# Side-chain swaps in a nanobody against an SseB family protein

The starting design is a nanobody modelled against an SseB family protein from a Gammaproteobacteria bacterium.

Target: MSTENSIDLNELLNQAHQGELEVDAFMSQFLQTQIFMPVTDPKDSDDSAPIGFQKSDKAVPLTLDTGEGFQVMILFSDPQQSKAFLQGFPEYTGGFIAEVPWMLERLGEGMGFSLNPNNENGIDFDPETVRQLLTLHQKQSQQS

Starting binder: EVQLVESGGGLVQAGGSLRLSCVASGISDSRRALAWYRQPPGNERDWVATIYGGRTNYADSVKGRFTVSRDNAKNTLYLQMNSLEPEDTATYYCWDFIKRIWGQGTLVTVSS

Folding the sequences together gives this model.
Amino acid sequence: MSTENSIDLNELLNQAHQGELEVDAFMSQFLQTQIFMPVTDPKDSDDSAPIGFQKSDKAVPLTLDTGEGFQVMILFSDPQQSKAFLQGFPEYTGGFIAEVPWMLERLGEGMGFSLNPNNENGIDFDPETVRQLLTLHQKQSQQS
Amino acid sequence: EVQLVESGGGLVQAGGSLRLSCVASGISDSRRALAWYRQPPGNERDWVATIYGGRTNYADSVKGRFTVSRDNAKNTLYLQMNSLEPEDTATYYCWDFIKRIWGQGTLVTVSS
Repeated sequence: MSTENSIDLNELLNQAHQGELEVDAFMSQFLQTQIFMPVTDPKDSDDSAPIGFQKSDKAVPLTLDTGEGFQVMILFSDPQQSKAFLQGFPEYTGGFIAEVPWMLERLGEGMGFSLNPNNENGIDFDPETVRQLLTLHQKQSQQS
Repeated sequence: EVQLVESGGGLVQAGGSLRLSCVASGISDSRRALAWYRQPPGNERDWVATIYGGRTNYADSVKGRFTVSRDNAKNTLYLQMNSLEPEDTATYYCWDFIKRIWGQGTLVTVSS
């Protein structure tokens, strides 16, 4: 994927929010973007809660229960978008930029994610939609 | 449909106490992330406290004075406010991180 054709995720989200973008076109372009993933140290995490992300010794992503039988990972289009939300989660002091397909492959079985949860342009992805994104990613990899 | 209804606000003297309630209808999962925010007159909403996954977090300005708790049988979020100061005067709102909805708010006025 050429870096010279980078897609601005904020602009993509705005187009989707305004109804200016077909679902298939959104998903295809979204797979070519990056997201900011807030994390905390393993020692500061709540190990009593189910975590769908594959844990490492170094970083634990923020996950929340939806009340619909699954958890979501909390993600942002960039670190600035996270500041207001993370006021409520002060232990999440770090984060990193990840490619969307990388993040999708590391979600736990049956998880979703919530992108820009404090913003009007935010989008929720349930586990079925995550599965659809992974399928689309595999097709794109075969076609390129 | 998730609805949040706050109550318990009122006029209180500095140094006093109040307990706010937020009834969270349509939420059956006791682990759901919920928060209290407040909006002082003429200002933006500020985060006060969060409860999620067995944890509670507090803004520095209220630590040691406010306690957030949850009664899962009643689907109710509480904010116990002690040692109130005039600077705590605000409309207090309940917030659902998942549905991204606010309650209607309940006004707390702390007189000097």

Numbering is sequential along each chain, and residues are the binder's unless marked as the target's. CDR1 lies along target L64 to T66, while CDR2 and framework W47 cover target Q87 to E91. CDR3 sets F97 against target F85 and F89 and forms salt bridges with target E68 and D124.

None of these binders was made or assayed; structures and outcomes alike are computed. Each mutant is compared with the template, the best design so far.

## Mutant 1

Problem: Can F97->K out-bind the template in prediction?

Solution: No, it falls far short. Lysine still reaches target F85 and F89, but probably pays for placing a charge where a hydrophobic ring sat.

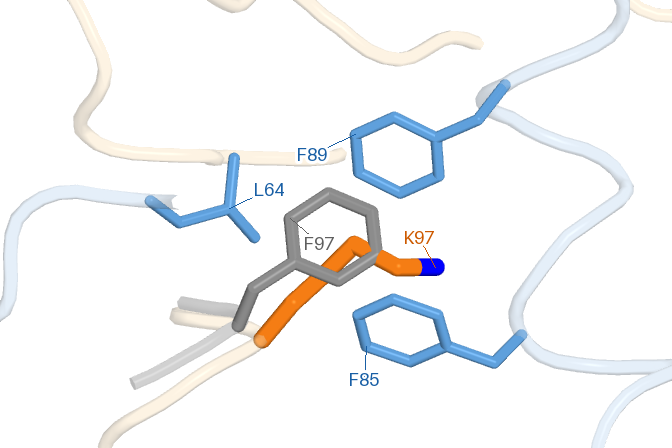
F97->K beside target L64, F85 and F89, with the old side chain gray, the new orange and the target's residues blue. The close-ups each come from a single predicted structure, whose polar contacts are dashed; only those that persist from model to model count as bonds in the text.

## Mutant 2

Problem: What's the binding verdict on Y52->I?

Solution: Unfavorable: much weaker predicted binding. In CDR2, Y52 rests on target L64 and F89 and hydrogen-bonds to target E91. The mutant cannot be placed reliably, so contacts offer no explanation.

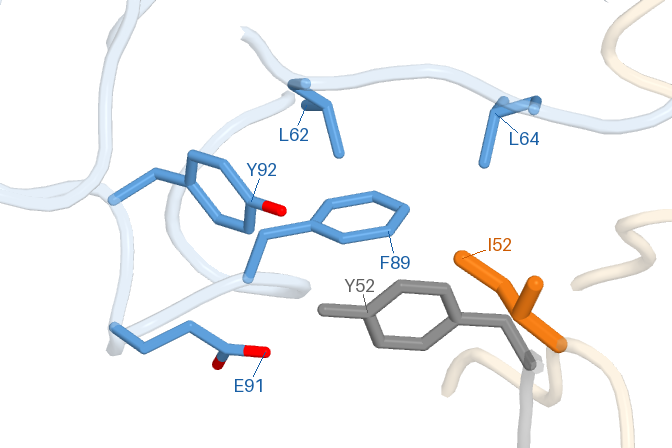
Y52->I beside target L64, F89 and E91.

## Mutant 3

Problem: Up, down, or flat: how does Y52->F + R100->Y affect predicted binding?

Solution: Flat. F52 loses the hydrogen bond to target E91 but keeps a ring against target F89. In CDR3, Y100 replaces the salt bridge to target D124 with a hydrogen bond. Neither the hydroxyl at 52 nor the charge at 100 seems essential, though their effects could cancel. The template stays.

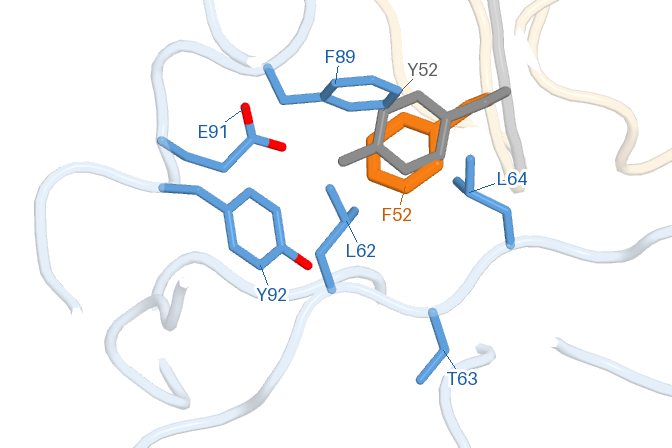
Y52->F beside target L62, F89 and E91.

## Mutant 4

Problem: Is A33->Y + T50->G expected to out-bind the template?

Solution: No, it falls far short. Small A33 touches target L64, whereas Y33 reaches target F85. Glycine gives up T50's hydrogen bond to the target G88 backbone. The binder shifts, and W47 leaves target Q87, G88 and P90. Added bulk, lost anchoring or both could be responsible.

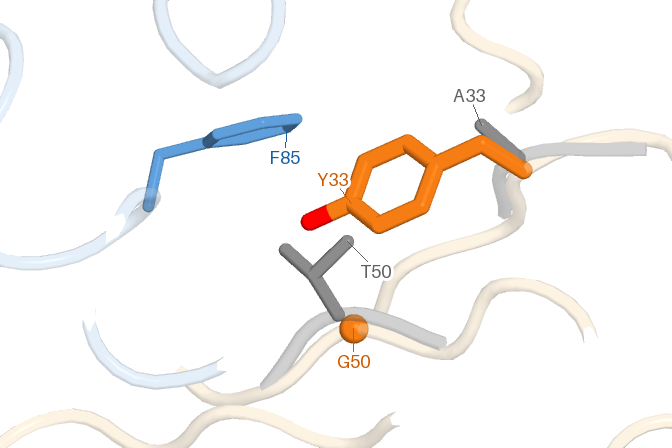
A33->Y + T50->G near target F85, with the old binder laid onto the new pose.

## Mutant 5

Problem: What's the verdict on G54->H + I98->Y?

Solution: Favorable: stronger predicted binding. In CDR3, I98 contacts target L64 and T66, while the larger Y98 spans target T66 and V72. Position 54 only grazes the target before and after, so tyrosine is the likelier contributor, although neither swap is tested alone. Both enter the template.

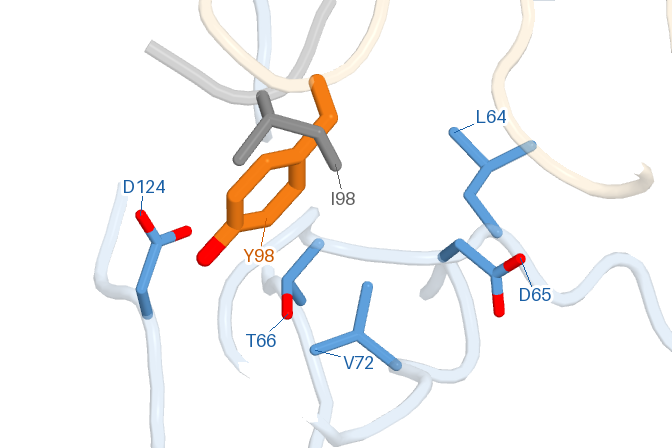
I98->Y beside target L64, T66 and V72.

## Mutant 6

Problem: Does S30->T + F97->W leave modelled binding up, down, or flat?

Solution: Sharply down. Position 30 just brushes target D65 either way. W97 keeps target F85 and adds target L64, V72 and I74, but leaves target F89, while Y98 loses target V72. The larger ring may crowd its neighbor.

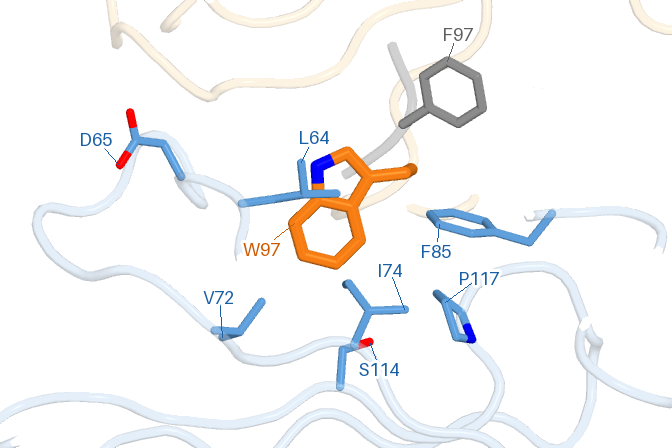
F97->W among target L64, V72, I74 and F85.

## Mutant 7

Problem: Can Y52->G + R100->P beat the template's predicted binding?

Solution: No, it falls far short, and no dependable placement emerges. Glycine removes the ring lying on target L62, L64 and F89. Proline removes the charge paired with target D124 and may distort CDR3. Either could be costly.

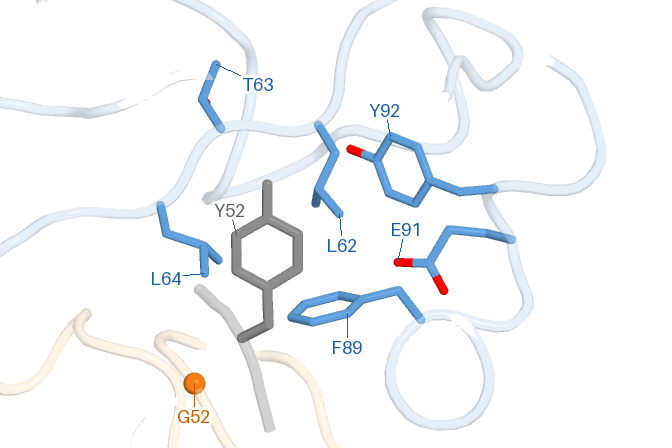
Y52->G beside target L62, L64 and F89.

## Mutant 8

Problem: What's the binding verdict on G53->R?

Solution: Favorable: stronger computed binding. This CDR2 glycine makes no lasting contact. Arginine forms salt bridges with target D47 and D65 and hydrogen-bonds to both the side chain and backbone of target T63. A long, positive side chain apparently suits this acidic patch. R53 joins the template.

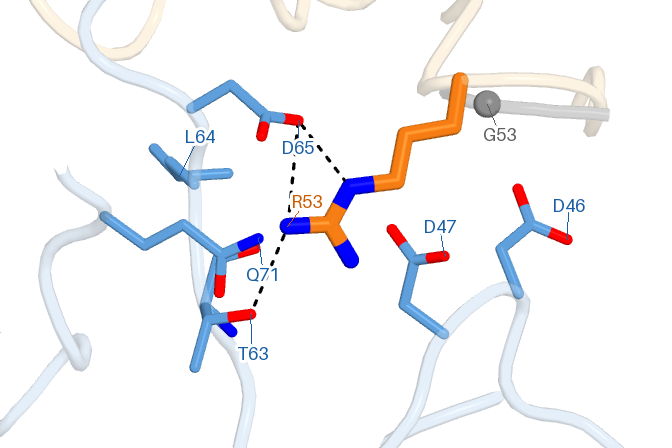
G53->R beside target D46, D47, T63 and D65.

## Mutant 9

Problem: Up, down, or flat: where does Y52->E + Y98->H take predicted binding?

Solution: Far down. Of tyrosine's contacts, E52 keeps only target L64, and it brings negative charge toward an acidic surface. H98 trades target V72 for a hydrogen bond to target D124. The binder shifts, and R53 and R55 each lose a hydrogen bond. Repulsion and lost packing are both plausible causes.

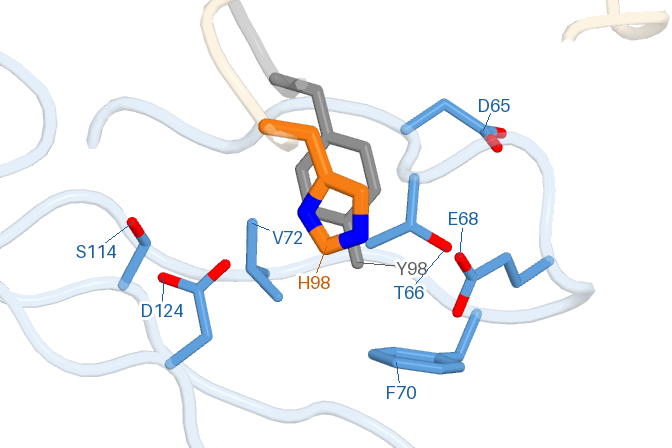
Y98->H beside target T66, V72 and D124.

## Mutant 10

Problem: Is R31->Y + R32->K predicted to out-bind the template?

Solution: No, it falls short. Tyrosine cannot keep R31's salt bridges to target D47 and D65, and lysine drops R32's hydrogen bond to the target T66 backbone. CDR1 probably loses useful polar attachments.

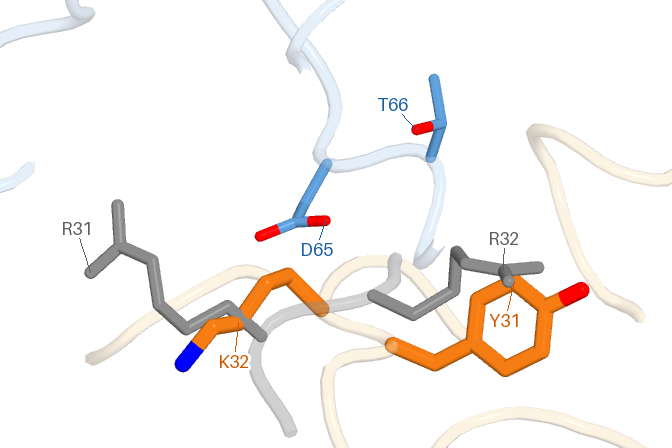
R31->Y + R32->K near target D65 and T66, with the old binder laid onto the new pose.

## Mutant 11

Problem: What's the verdict on Y52->N + H54->D?

Solution: Favorable: stronger predicted binding. N52 retains target F89 but gives up target L62, T63 and L64. D54 loses H54's backbone hydrogen bond to target D46. These losses do not explain the gain, which cannot be assigned to either swap. Both enter the template.

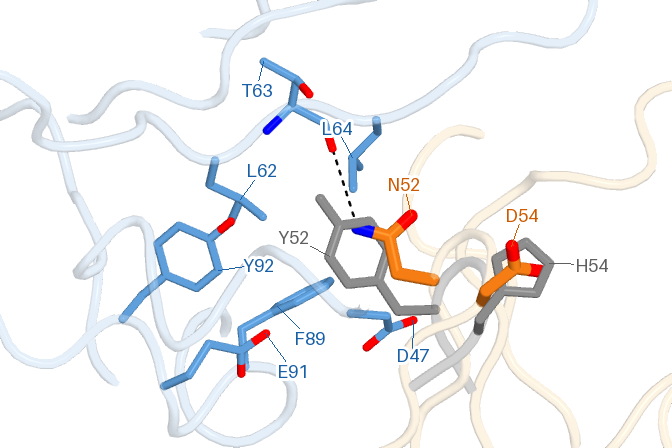
Y52->N + H54->D near target D47, L62, L64 and F89.

## Mutant 12

Problem: Is modelled binding up, down, or flat with R53->Y + Y98->R?

Solution: Steeply down. Y53 spreads over a patch including target A49, P50 and Q71 but loses the salt bridge to target D65. R98 gains salt bridges to target E68 and D124 but leaves target V72. The new contacts apparently fail to replace the old.

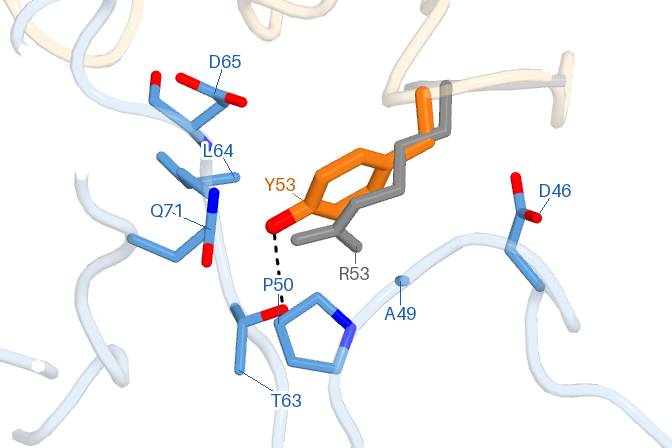
R53->Y beside target A49, P50, T63, D65 and Q71.

## Mutant 13

Problem: Can N52->L out-bind the template in prediction?

Solution: No, it ties. Both side chains rest on target F89. They are similar in shape, suggesting that fit matters more here than polarity. N52 stays.

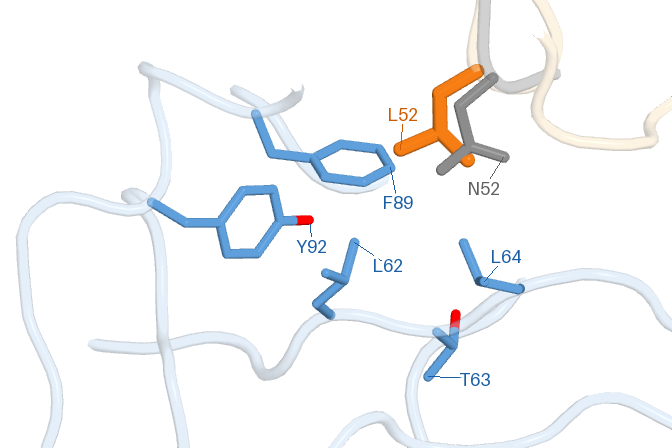
N52->L beside target L62, L64 and F89.

## Mutant 14

Problem: What's the binding verdict on S28->I + Y98->N?

Solution: Unfavorable: much weaker predicted binding. Position 28 loses only a glancing touch on target G67. The shorter N98 keeps target T66 but no longer reaches target V72, the likelier cause, though the swaps are not separated.

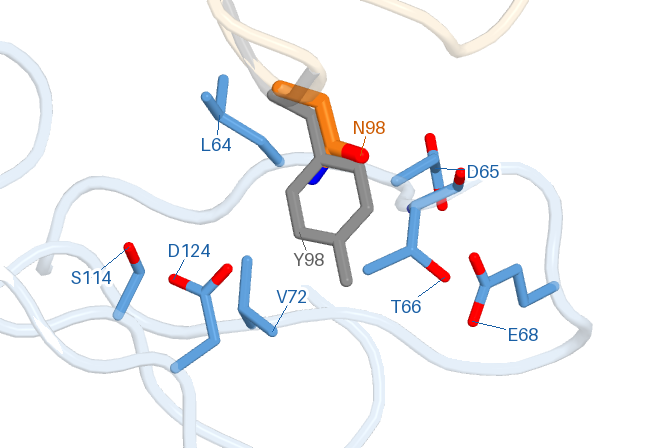
Y98->N beside target T66 and V72.

## Mutant 15

Problem: Up, down, or flat: how does T50->I affect computed binding?

Solution: Far down. Isoleucine lies against target G88 and F89 but lacks the hydroxyl that bonds to the target G88 backbone. W47 also loses target P90, and N57 its hydrogen bond to target E91. Threonine probably helps seat this whole face.

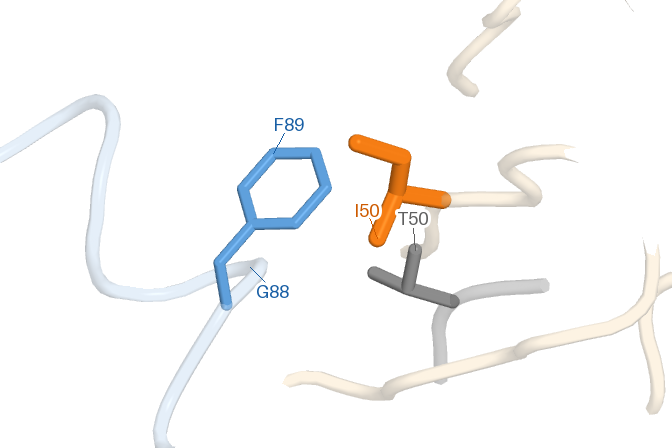
T50->I beside target G88 and F89.

## Mutant 16

Problem: Is D29->N + R31->K expected to out-bind the template?

Solution: No, it ties. N29 removes a negative charge near target D65 but forfeits a hydrogen bond to the target G67 backbone. K31 touches target D65 without arginine's salt bridge. Relief and loss may balance, and the template stays.

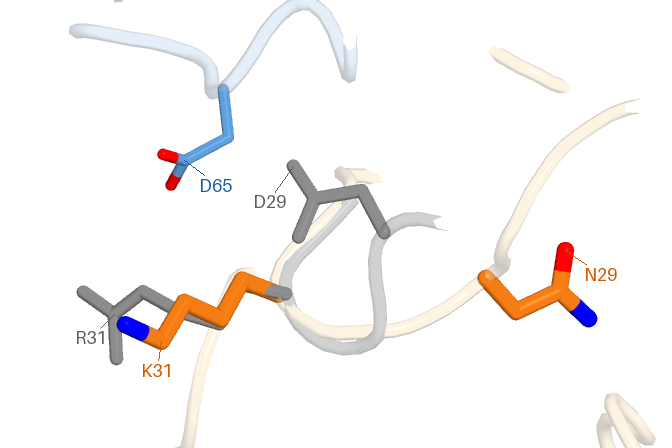
D29->N + R31->K near target D65, with the old binder laid onto the new pose.

## The final design

The best design is mutant 11, carrying Y52->N + G53->R + G54->D + I98->Y relative to the start. It is predicted to bind far better than the starting design, with a confidently modelled interface.

Final binder: EVQLVESGGGLVQAGGSLRLSCVASGISDSRRALAWYRQPPGNERDWVATINRDRTNYADSVKGRFTVSRDNAKNTLYLQMNSLEPEDTATYYCWDFYKRIWGQGTLVTVSS

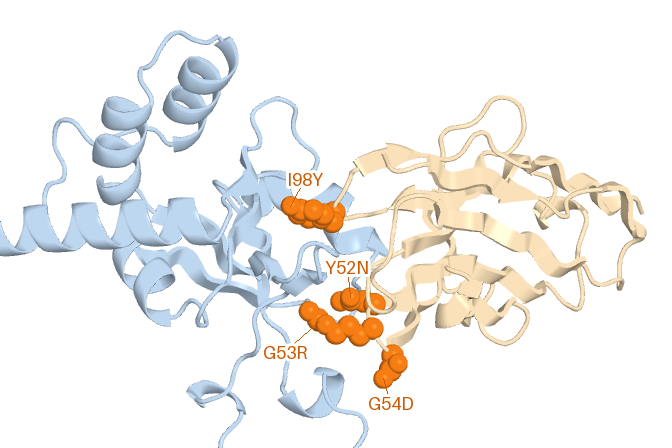
The final complex, with the target pale blue, the binder pale orange and side chains that differ from the start as orange spheres.

## What this target wants

The predictions favor a hydrophobic center held by polar contacts. Phenylalanine at 97 suits target F85 and F89, tyrosine at 98 spans target T66 and V72, and threonine at 50 bonds to the target G88 backbone. Arginine at 53 suits target T63 and D65. R31, R32 and R100 add polar contacts, although lysine at 31 and tyrosine at 100 each appear in a tie.

Position 52 accepts asparagine or leucine against target F89 in the final setting, so it needs no ring. Isoleucine there fares badly in the starting design, perhaps because it branches close to the backbone, and paired swaps containing glycine or glutamate at 52 also fare badly.

The predictions disfavor lysine at 97 and isoleucine at 50. Less certainly, because the swaps come in pairs, they disfavor extra bulk at 33 or 97 and side chains at 98 that miss target V72. Additional contacts alone do not ensure stronger predicted binding.